# Reading an antibody interface with a HicA toxin

A phenylalanine flanked by isoleucines marks this site on a bacterial addiction module toxin of the HicA family. It belongs to a hydrophobic helical patch, with arginines and lysines nearby.

Target sequence: MVASCIHRTSSRRSATIVSSLTPVDYKKFDKFLRYVGCEFVRQKGDHRIYHKANLKRPIVIPAVKDIPIFIILNNLRVLGISKEEYLHILNIKTK

Starting antibody Fv: VH: EVQLVQSGAEVKKPGASVKVSCKASGYISTDDVFHWVRQAPGQGLEWIGGILFFYGETYYRRKFQGRVTMTADTSTSTVYMELSSLRSEDTAVYYCARAVFFPEVGVEELGYWGQGTLVTVSS VL: DVQVTQSPSSLSASVGDRVTITCRSSQSTDIWDGIVQLSWYLHKPGKAPQLLIYDASNRFSGVPDRFSGSGSGTDFTLTISSLQPEDFATYYCLQSDDISYTFGQGTKVEIK

This is the structural model for those sequences.
Amino acid sequence: MVASCIHRTSSRRSATIVSSLTPVDYKKFDKFLRYVGCEFVRQKGDHRIYHKANLKRPIVIPAVKDIPIFIILNNLRVLGISKEEYLHILNIKTK
Amino acid sequence: EVQLVQSGAEVKKPGASVKVSCKASGYISTDDVFHWVRQAPGQGLEWIGGILFFYGETYYRRKFQGRVTMTADTSTSTVYMELSSLRSEDTAVYYCARAVFFPEVGVEELGYWGQGTLVTVSS
Amino acid sequence: DVQVTQSPSSLSASVGDRVTITCRSSQSTDIWDGIVQLSWYLHKPGKAPQLLIYDASNRFSGVPDRFSGSGSGTDFTLTISSLQPEDFATYYCLQSDDISYTFGQGTKVEIK
Repeated sequence: MVASCIHRTSSRRSATIVSSLTPVDYKKFDKFLRYVGCEFVRQKGDHRIYHKANLKRPIVIPAVKDIPIFIILNNLRVLGISKEEYLHILNIKTK
Repeated sequence: EVQLVQSGAEVKKPGASVKVSCKASGYISTDDVFHWVRQAPGQGLEWIGGILFFYGETYYRRKFQGRVTMTADTSTSTVYMELSSLRSEDTAVYYCARAVFFPEVGVEELGYWGQGTLVTVSS
Repeated sequence: DVQVTQSPSSLSASVGDRVTITCRSSQSTDIWDGIVQLSWYLHKPGKAPQLLIYDASNRFSGVPDRFSGSGSGTDFTLTISSLQPEDFATYYCLQSDDISYTFGQGTKVEIK
């Protein structure tokens, strides 16, 4: 998240940079997980479990159309991936 | 240095609503999650739900779904829990808690707690 | 739904005693499943709950060495190696998954 006021020679604009997460479909998050090296292990009930070497804990997501932001954030912390890197990957590799 | 200060005790009649506040000190990250837990007299601890502070995303235990609303005011570093349609069994001490992430093991737990707010519902 | 059962529901002990409290979950907290985790809390009347142990065996900051946790899968233990006067309280295990928390019913440790 970055907020700034940019001084410019030709135009006035205030730049408020907000890196915002939104709920995401689990199929799209699955593509992100595969892109960053996670392998699907199994589904337990309505949850999907993924593994990647050197993770402190497996990645777990609900198999739902709108994964809650809390779950996304928790999994990014486990992966050691910033919100900015996640959004970049999501925009390029899964859309 | 992490402190959570809750609003004072409340006495309510059945059918009313109550709104408890929890003010956090210090820095609050966009990733911070706050939880609400209660204890009725003679009962154990019961988790009610949580809120992702910056995004306002909430999740509630099913038994409270439809009666509880959690909100956050980022300008005052305060979270709120509102419980409606109060019943005598809602008499309890209500705690807010701030989650702590432990990167060495990749888990999150209720590390910091407010002092509690007694809500009494009497007819 | 997840069910979390503590044993015993209460116990009487003297200062200096070794105390063992168990927690059994209907759902495994095995690290390979990754979807659940187990922690221990202390709660005294009129005071806020306090985190003691996270991830089954790790002491939270400021928690004395006499508190230890162990176990995996569905069976977990909190041990107090030498009970102190300030340790008379109710102890709860907490099982969490991705977005919800379930407390055990509690174990009250009383002075004998």

Every structure and binding verdict here is a computed prediction, and none is measured. Numbering is sequential along each chain. Binder residues are marked heavy or light, and each mutant is built from and compared with the baseline, the best design so far.

## CDR-H3, CDR-L1 and their neighbours

Would you expect heavy V105->T with light Q37->T to loosen the binder's hold? No, the predicted hold is about the same. Before and after, heavy 105 only grazes target K56 and R57, and light 37 grazes R57, so little seems to rest on either side chain.

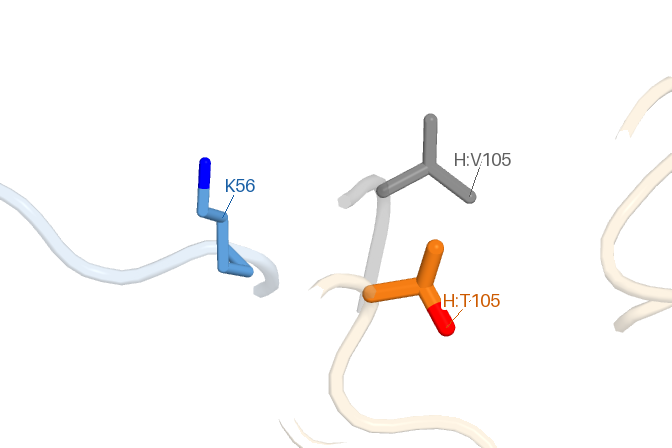
Heavy V105->T beside target K56, with the old side chain gray, the new one orange and the target blue. Only one of the repeated predictions is pictured each time, with dashes for its possible hydrogen bonds; the discussion ignores those that don't recur across predictions.

Is the mutant with heavy F54->L, heavy Y59->F and light D33->N a weaker or stronger partner? Far weaker, the prediction suggests, and it has no reliable pose. In the baseline, heavy F54 brushes target V18, heavy Y59 rests on target F70, and light D33 forms a salt bridge with target R42. Removing that charge may hurt, but no edit is isolated.

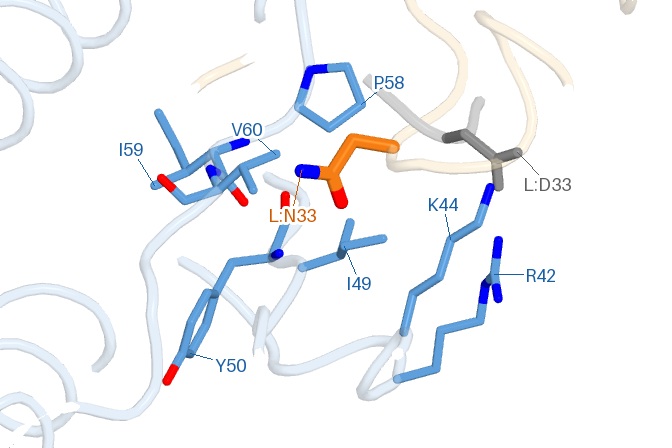
Light D33->N laid onto the earlier pose, near target R42, K44 and I49.

Could you say whether heavy V105->T with light I99->T favours binding? It is predicted to be neutral. The pose shifts, heavy T105 gains a backbone hydrogen bond to target R57, and light 99 loses its packing against target F70 and I71. Gain and loss may cancel.

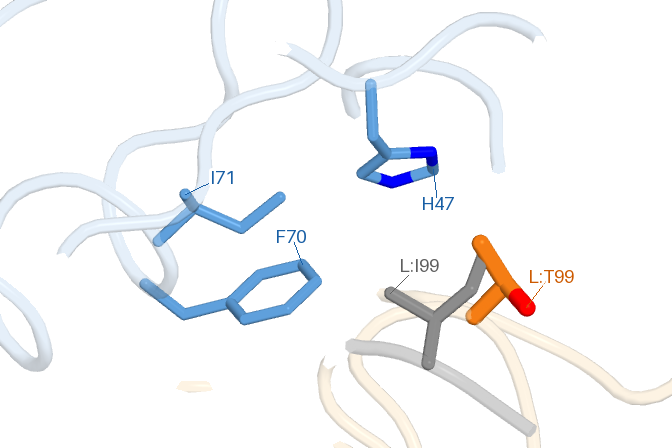
Light I99->T with target H47, F70 and I71.

## CDR-H2 and the helix around target F70

Does heavy Y55->N with light I35->L strengthen binding? No, predicted binding gets far weaker. Heavy Y55 lies across target S20, L21, I69 and L73, while light I35 meets target V60. A small, polar asparagine probably cannot replace that broad ring, though the mutant's placement is uncertain and the leucine may share the blame.

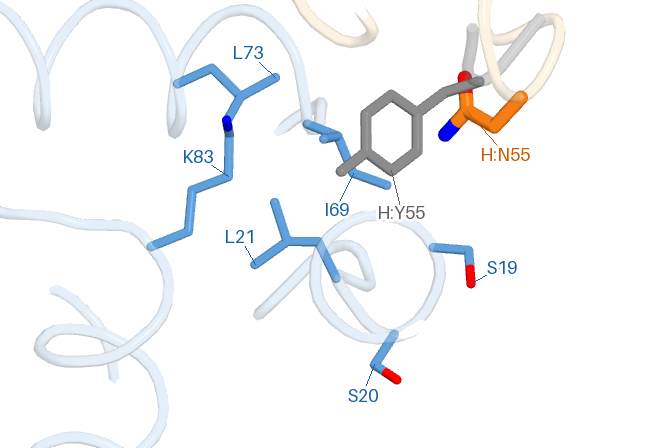
Heavy Y55->N among target S20, L21, I69 and L73.

Is heavy E57->F with heavy Y59->V a gain, a loss or neutral for binding? A large predicted loss. Heavy E57 hydrogen-bonds to the backbone of target I69 and F70, which a phenylalanine side chain cannot do. The new residues still touch that pair, but the pose shifts and heavy L52 and Y55 lose target I69.

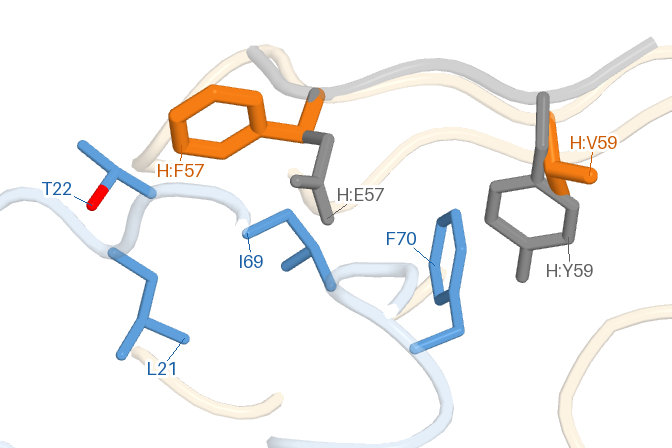
Heavy E57->F and Y59->V near target I69 and F70, with the old binder laid onto the new pose.

How would you rate heavy L52->F, light W32->I and light V36->E for affinity? Strongly negative, by prediction. Heavy 52 trades target I69 for R77, the pose moves, and heavy T30 and D31 lose target K83. Light I32 gains target H47 and V60, while light 36 still has no lasting contact. The ring may be too bulky for leucine's place.

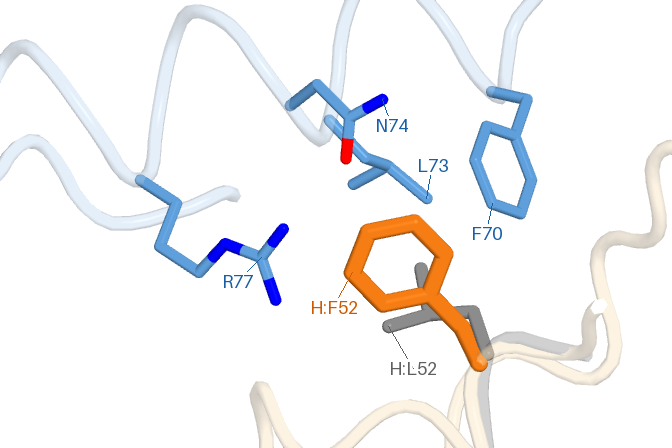
Heavy L52->F near target F70, L73 and R77, with the old binder laid onto the new pose.

## The basic surface and the adjoining helix

Would you expect heavy E57->V with light D33->N to loosen the hold? Yes, the modelled hold loosens greatly, and no dependable pose emerges. These edits remove the carboxylates that engage the target's I69 and F70 backbone and its R42 side chain. Either loss could matter.

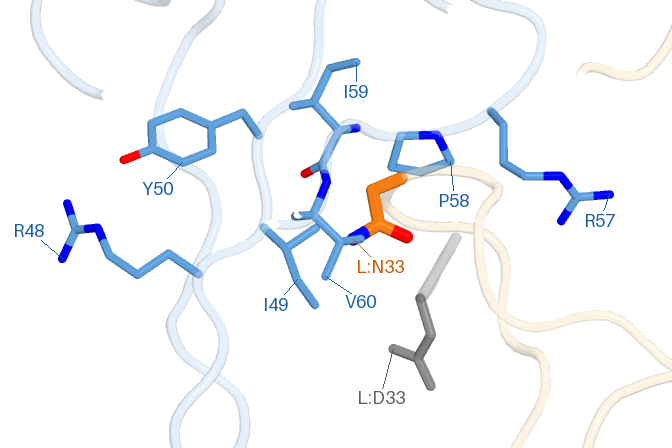
Light D33->N laid onto the earlier pose, near target I49, P58 and V60.

Do heavy L52->F, light I31->V and light D33->S make a weaker or stronger partner? Far weaker, as computed, with the pose unresolved. Light I31 only skims target P58, so suspicion falls more on crowding at target I69, F70 and L73, or on serine's inability to form the salt bridge with target R42.

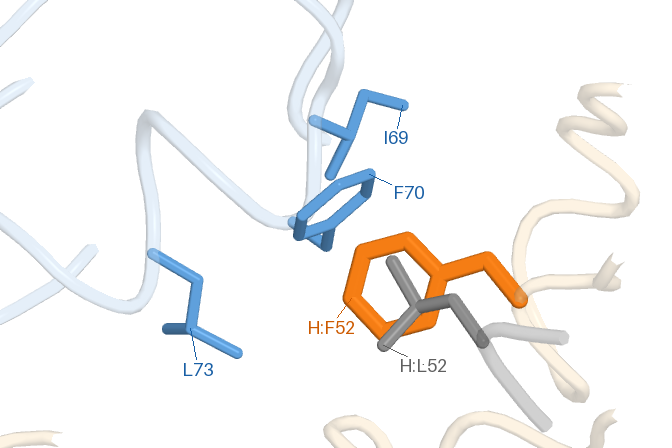
Heavy L52->F with target I69, F70 and L73.

Are heavy Y59->F, heavy G106->W and light W32->I favourable together? No, they are predicted to be very unfavourable. Heavy W106 spreads over target K56, R57, R77 and V78, where glycine makes only slight contact, but heavy 59 lets go of target F70. Light 32 stays marginal. Added contact evidently guarantees nothing, and the cause remains unclear.

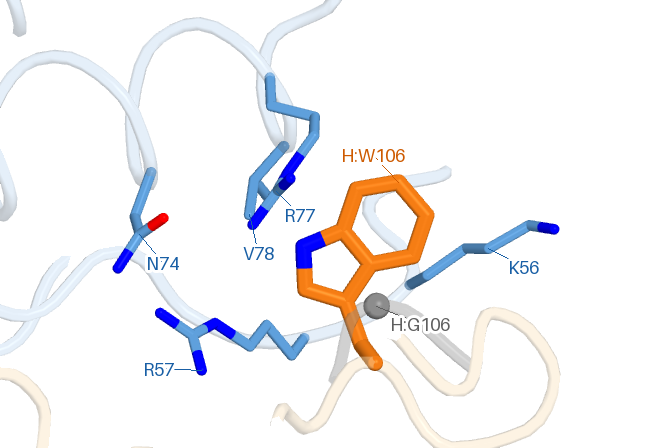
Heavy G106->W with target K56, R57, R77 and V78.

Do heavy E57->V, G106->S and E108->R strengthen binding? No, computed binding gets far weaker, and the mutant cannot be placed reliably. Valine cannot keep the hydrogen bonds of heavy E57, and heavy R108 puts a positive charge where glutamate pairs with target R77. Both are plausible costs, while serine's share is unknown.

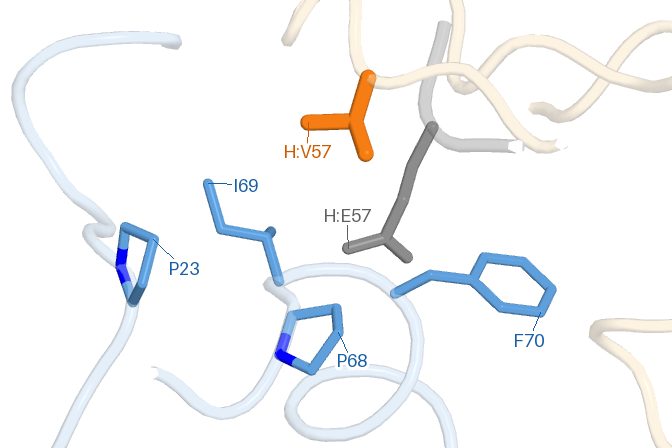
Heavy E57->V with target P23, P68, I69 and F70.

Would you label heavy E57->D with heavy G106->S a gain, a loss or neutral? A predicted loss. The binder adopts a different pose, with heavy D57 at target H51 and A53, and heavy S106 reaching target R57, I71 and N75. Keeping the negative charge does not, in this pairing, keep the original arrangement.

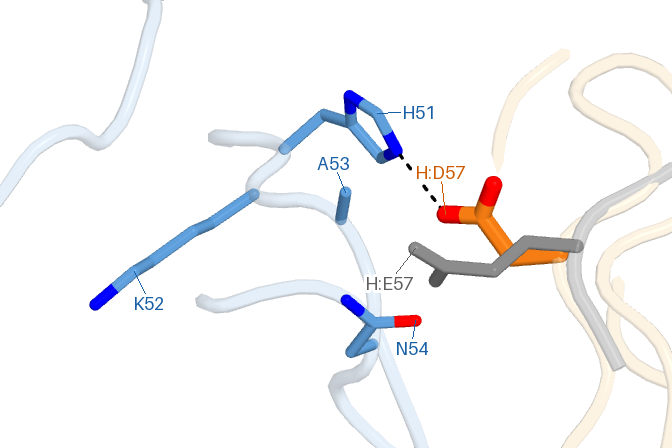
Heavy E57->D near target H51 and A53, with the old binder laid onto the new pose.

## CDR-H3 and CDR-H1

Is heavy A99->L with heavy V105->T positive, negative or null for affinity? Positive, by prediction, and both edits enter the baseline. Heavy 99 has no lasting target contact either way, and heavy 105 still grazes target K56 and R57. Elsewhere, hydrogen bonds appear from heavy Y55 to the target V18 backbone and from the light G34 backbone to target R57. Since heavy V105->T also occurs in neutral mutants, leucine may be helping by settling the loop, but it is not tested alone.

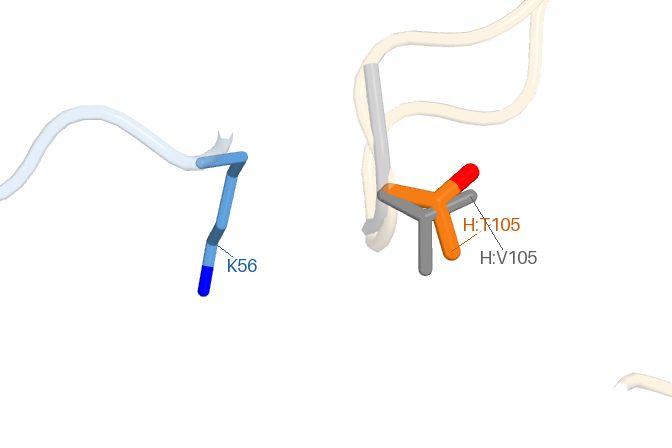
Heavy V105->T near target K56, with the old binder laid onto the new pose.

Would you expect heavy Y27->F, heavy F101->V and light D33->I to loosen the hold? Yes, the predicted hold loosens sharply. Heavy 101 leaves target R77, and light 33 exchanges salt bridges with target R42 and K44 for a backbone hydrogen bond to H47 as the pose shifts. Heavy 27 makes no lasting contact, so the lost ring and charge are likelier causes.

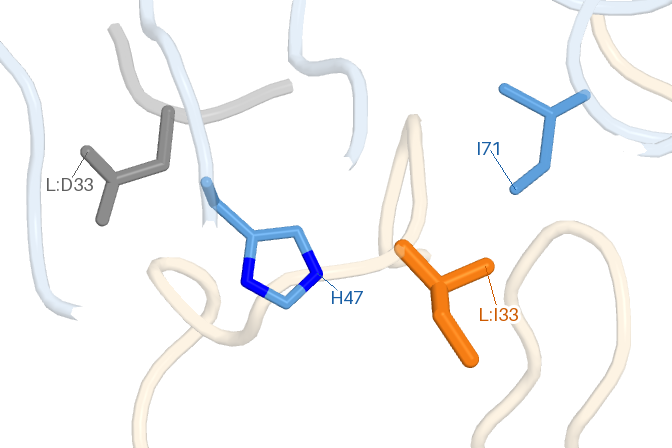
Light D33->I near target H47 and I71, with the old binder laid onto the new pose.

Is the mutant with heavy Y27->A, T30->S and Y59->R a weaker or stronger partner? Weaker, the prediction suggests. Heavy S30 keeps the hydrogen bond to target K83 but loses V18, perhaps for want of a methyl group. Heavy R59 still meets target F70, although light I99 no longer does, and heavy 27 remains uninvolved. No single cause stands out.

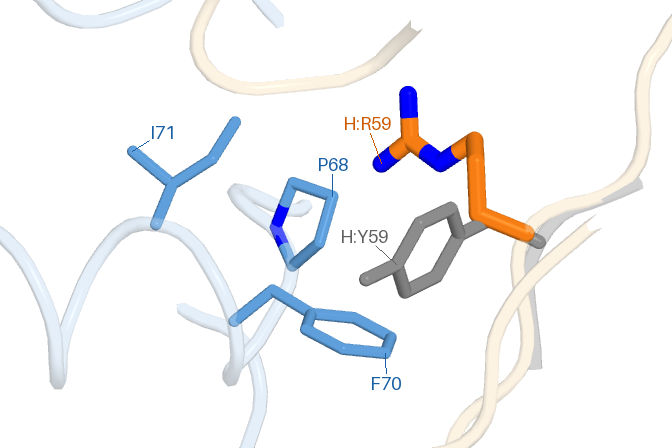
Heavy Y59->R with target P68, F70 and I71.

## CDR-L3 and CDR-H2

Could you say whether heavy F53->Y, light A56->V and light I99->T favour binding? Yes, they are predicted to, and all three join the baseline. None of the new residues touches the target steadily, and light 99 gives up target F70. Heavy Y55 gains target S20 and light I35 gains target K44, but the recently added hydrogen bonds vanish. The contacts do not explain the improvement.

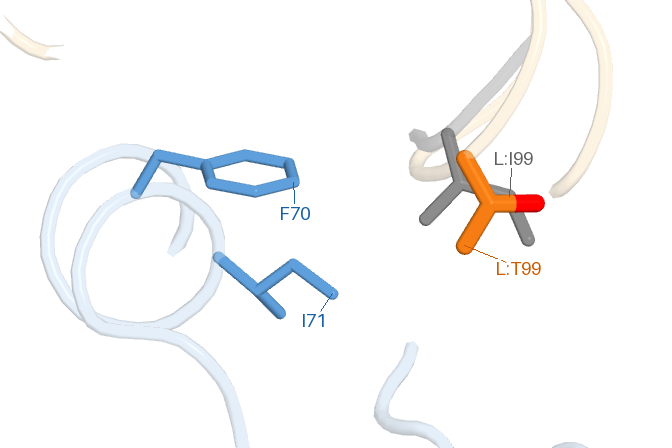
Light I99->T with target F70 and I71.

Do heavy F54->G, light W32->S and light D98->L strengthen binding? Yes, modelled binding strengthens, and this mutant becomes the baseline. Light 98 loses its hydrogen bond to target H47 but stays against I71, a nonpolar neighbour that may suit leucine better. The other edits remove rings that lack lasting contacts, with light S32 just reaching target P58. Credit belongs to the set.

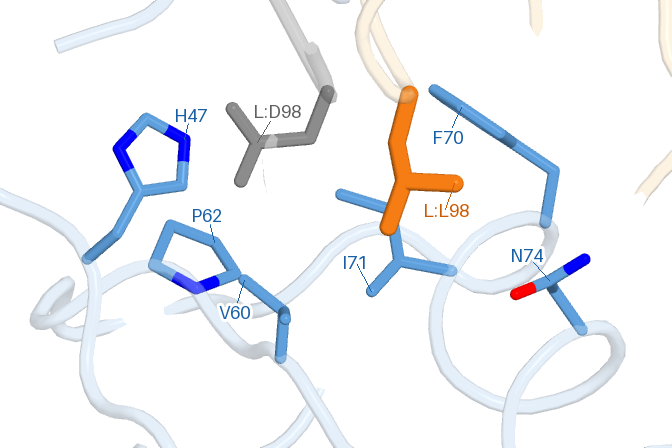
Light D98->L among target H47, V60, F70 and I71.

Do heavy G56->A, heavy Y59->F and light S28->I amount to a gain, a loss or neither? Neither, by prediction, so the baseline stands. Heavy 56 loses a faint touch on target H7, and light 28 stays uninvolved. Heavy F59 keeps target F70, suggesting that the hydroxyl is dispensable here and that earlier losses involving this edit depend on its companions or background.

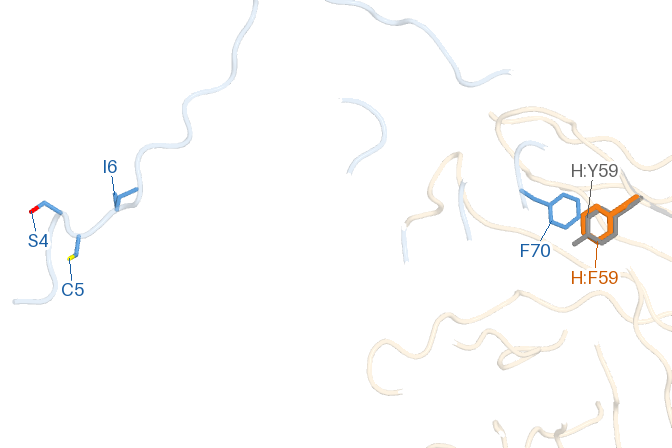
Heavy Y59->F with target S4, C5, I6 and F70.

How would you rate heavy G56->E, heavy E57->D and light S32->F for affinity? Negative, as computed. Heavy D57 keeps the bonds to the target I69 and F70 backbone but loses P68, and the other edited residues lose their faint contacts. As the pose shifts, light D55 gains a salt bridge to target R57, while light D33 and I35 lose some packing. Aspartate's shorter reach may contribute.

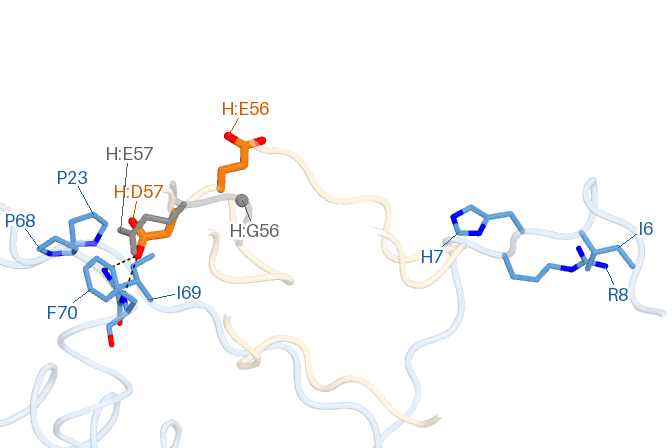
Heavy E57->D and G56->E near target H7, P68, I69 and F70.

## The whole interface

The best design carries heavy F53->Y, F54->G, A99->L and V105->T, with light W32->S, A56->V, D98->L and I99->T. It is predicted to bind far better than the start, with a confidently modelled interface.

Final sequence: VH: EVQLVQSGAEVKKPGASVKVSCKASGYISTDDVFHWVRQAPGQGLEWIGGILYGYGETYYRRKFQGRVTMTADTSTSTVYMELSSLRSEDTAVYYCARLVFFPETGVEELGYWGQGTLVTVSS VL: DVQVTQSPSSLSASVGDRVTITCRSSQSTDISDGIVQLSWYLHKPGKAPQLLIYDVSNRFSGVPDRFSGSGSGTDFTLTISSLQPEDFATYYCLQSDLTSYTFGQGTKVEIK

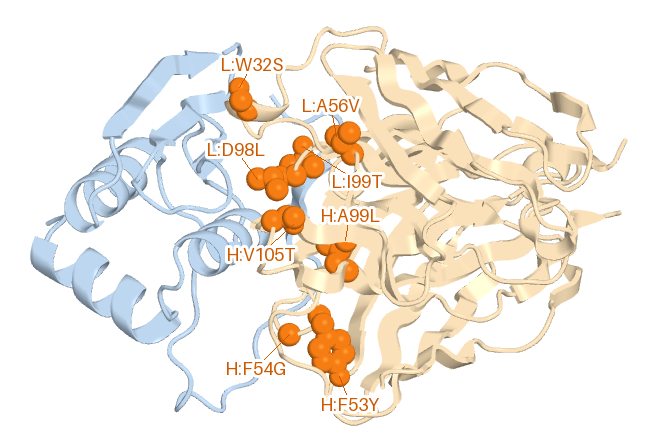
The final complex, with the target pale blue, the binder pale orange and side chains that differ from the start as orange spheres.

The predictions favour nonpolar cover for target I69, F70, I71 and L73: leucine at heavy 52, aromatic rings at heavy 55 and 59, and light L98, joined in the final model by light T99 against F70. They also favour glutamate at heavy 57 to hydrogen-bond with the helix backbone.

Around that patch, they favour acids facing the target's bases: heavy D31 at target K83, heavy E108 at target R77, and light D33 at target R42 and K44. Heavy F101 adds a ring against target R77 and V78, and light I35 lies against target I49 and V60.

Because the edits come in groups, the warnings are inferences. Still, every mutant that replaces heavy E57 or light D33, enlarges heavy L52, shrinks heavy Y55 or F101, or reverses the charge of heavy E108 is predicted to bind worse. The predictions favour keeping those residues and varying the positions around them.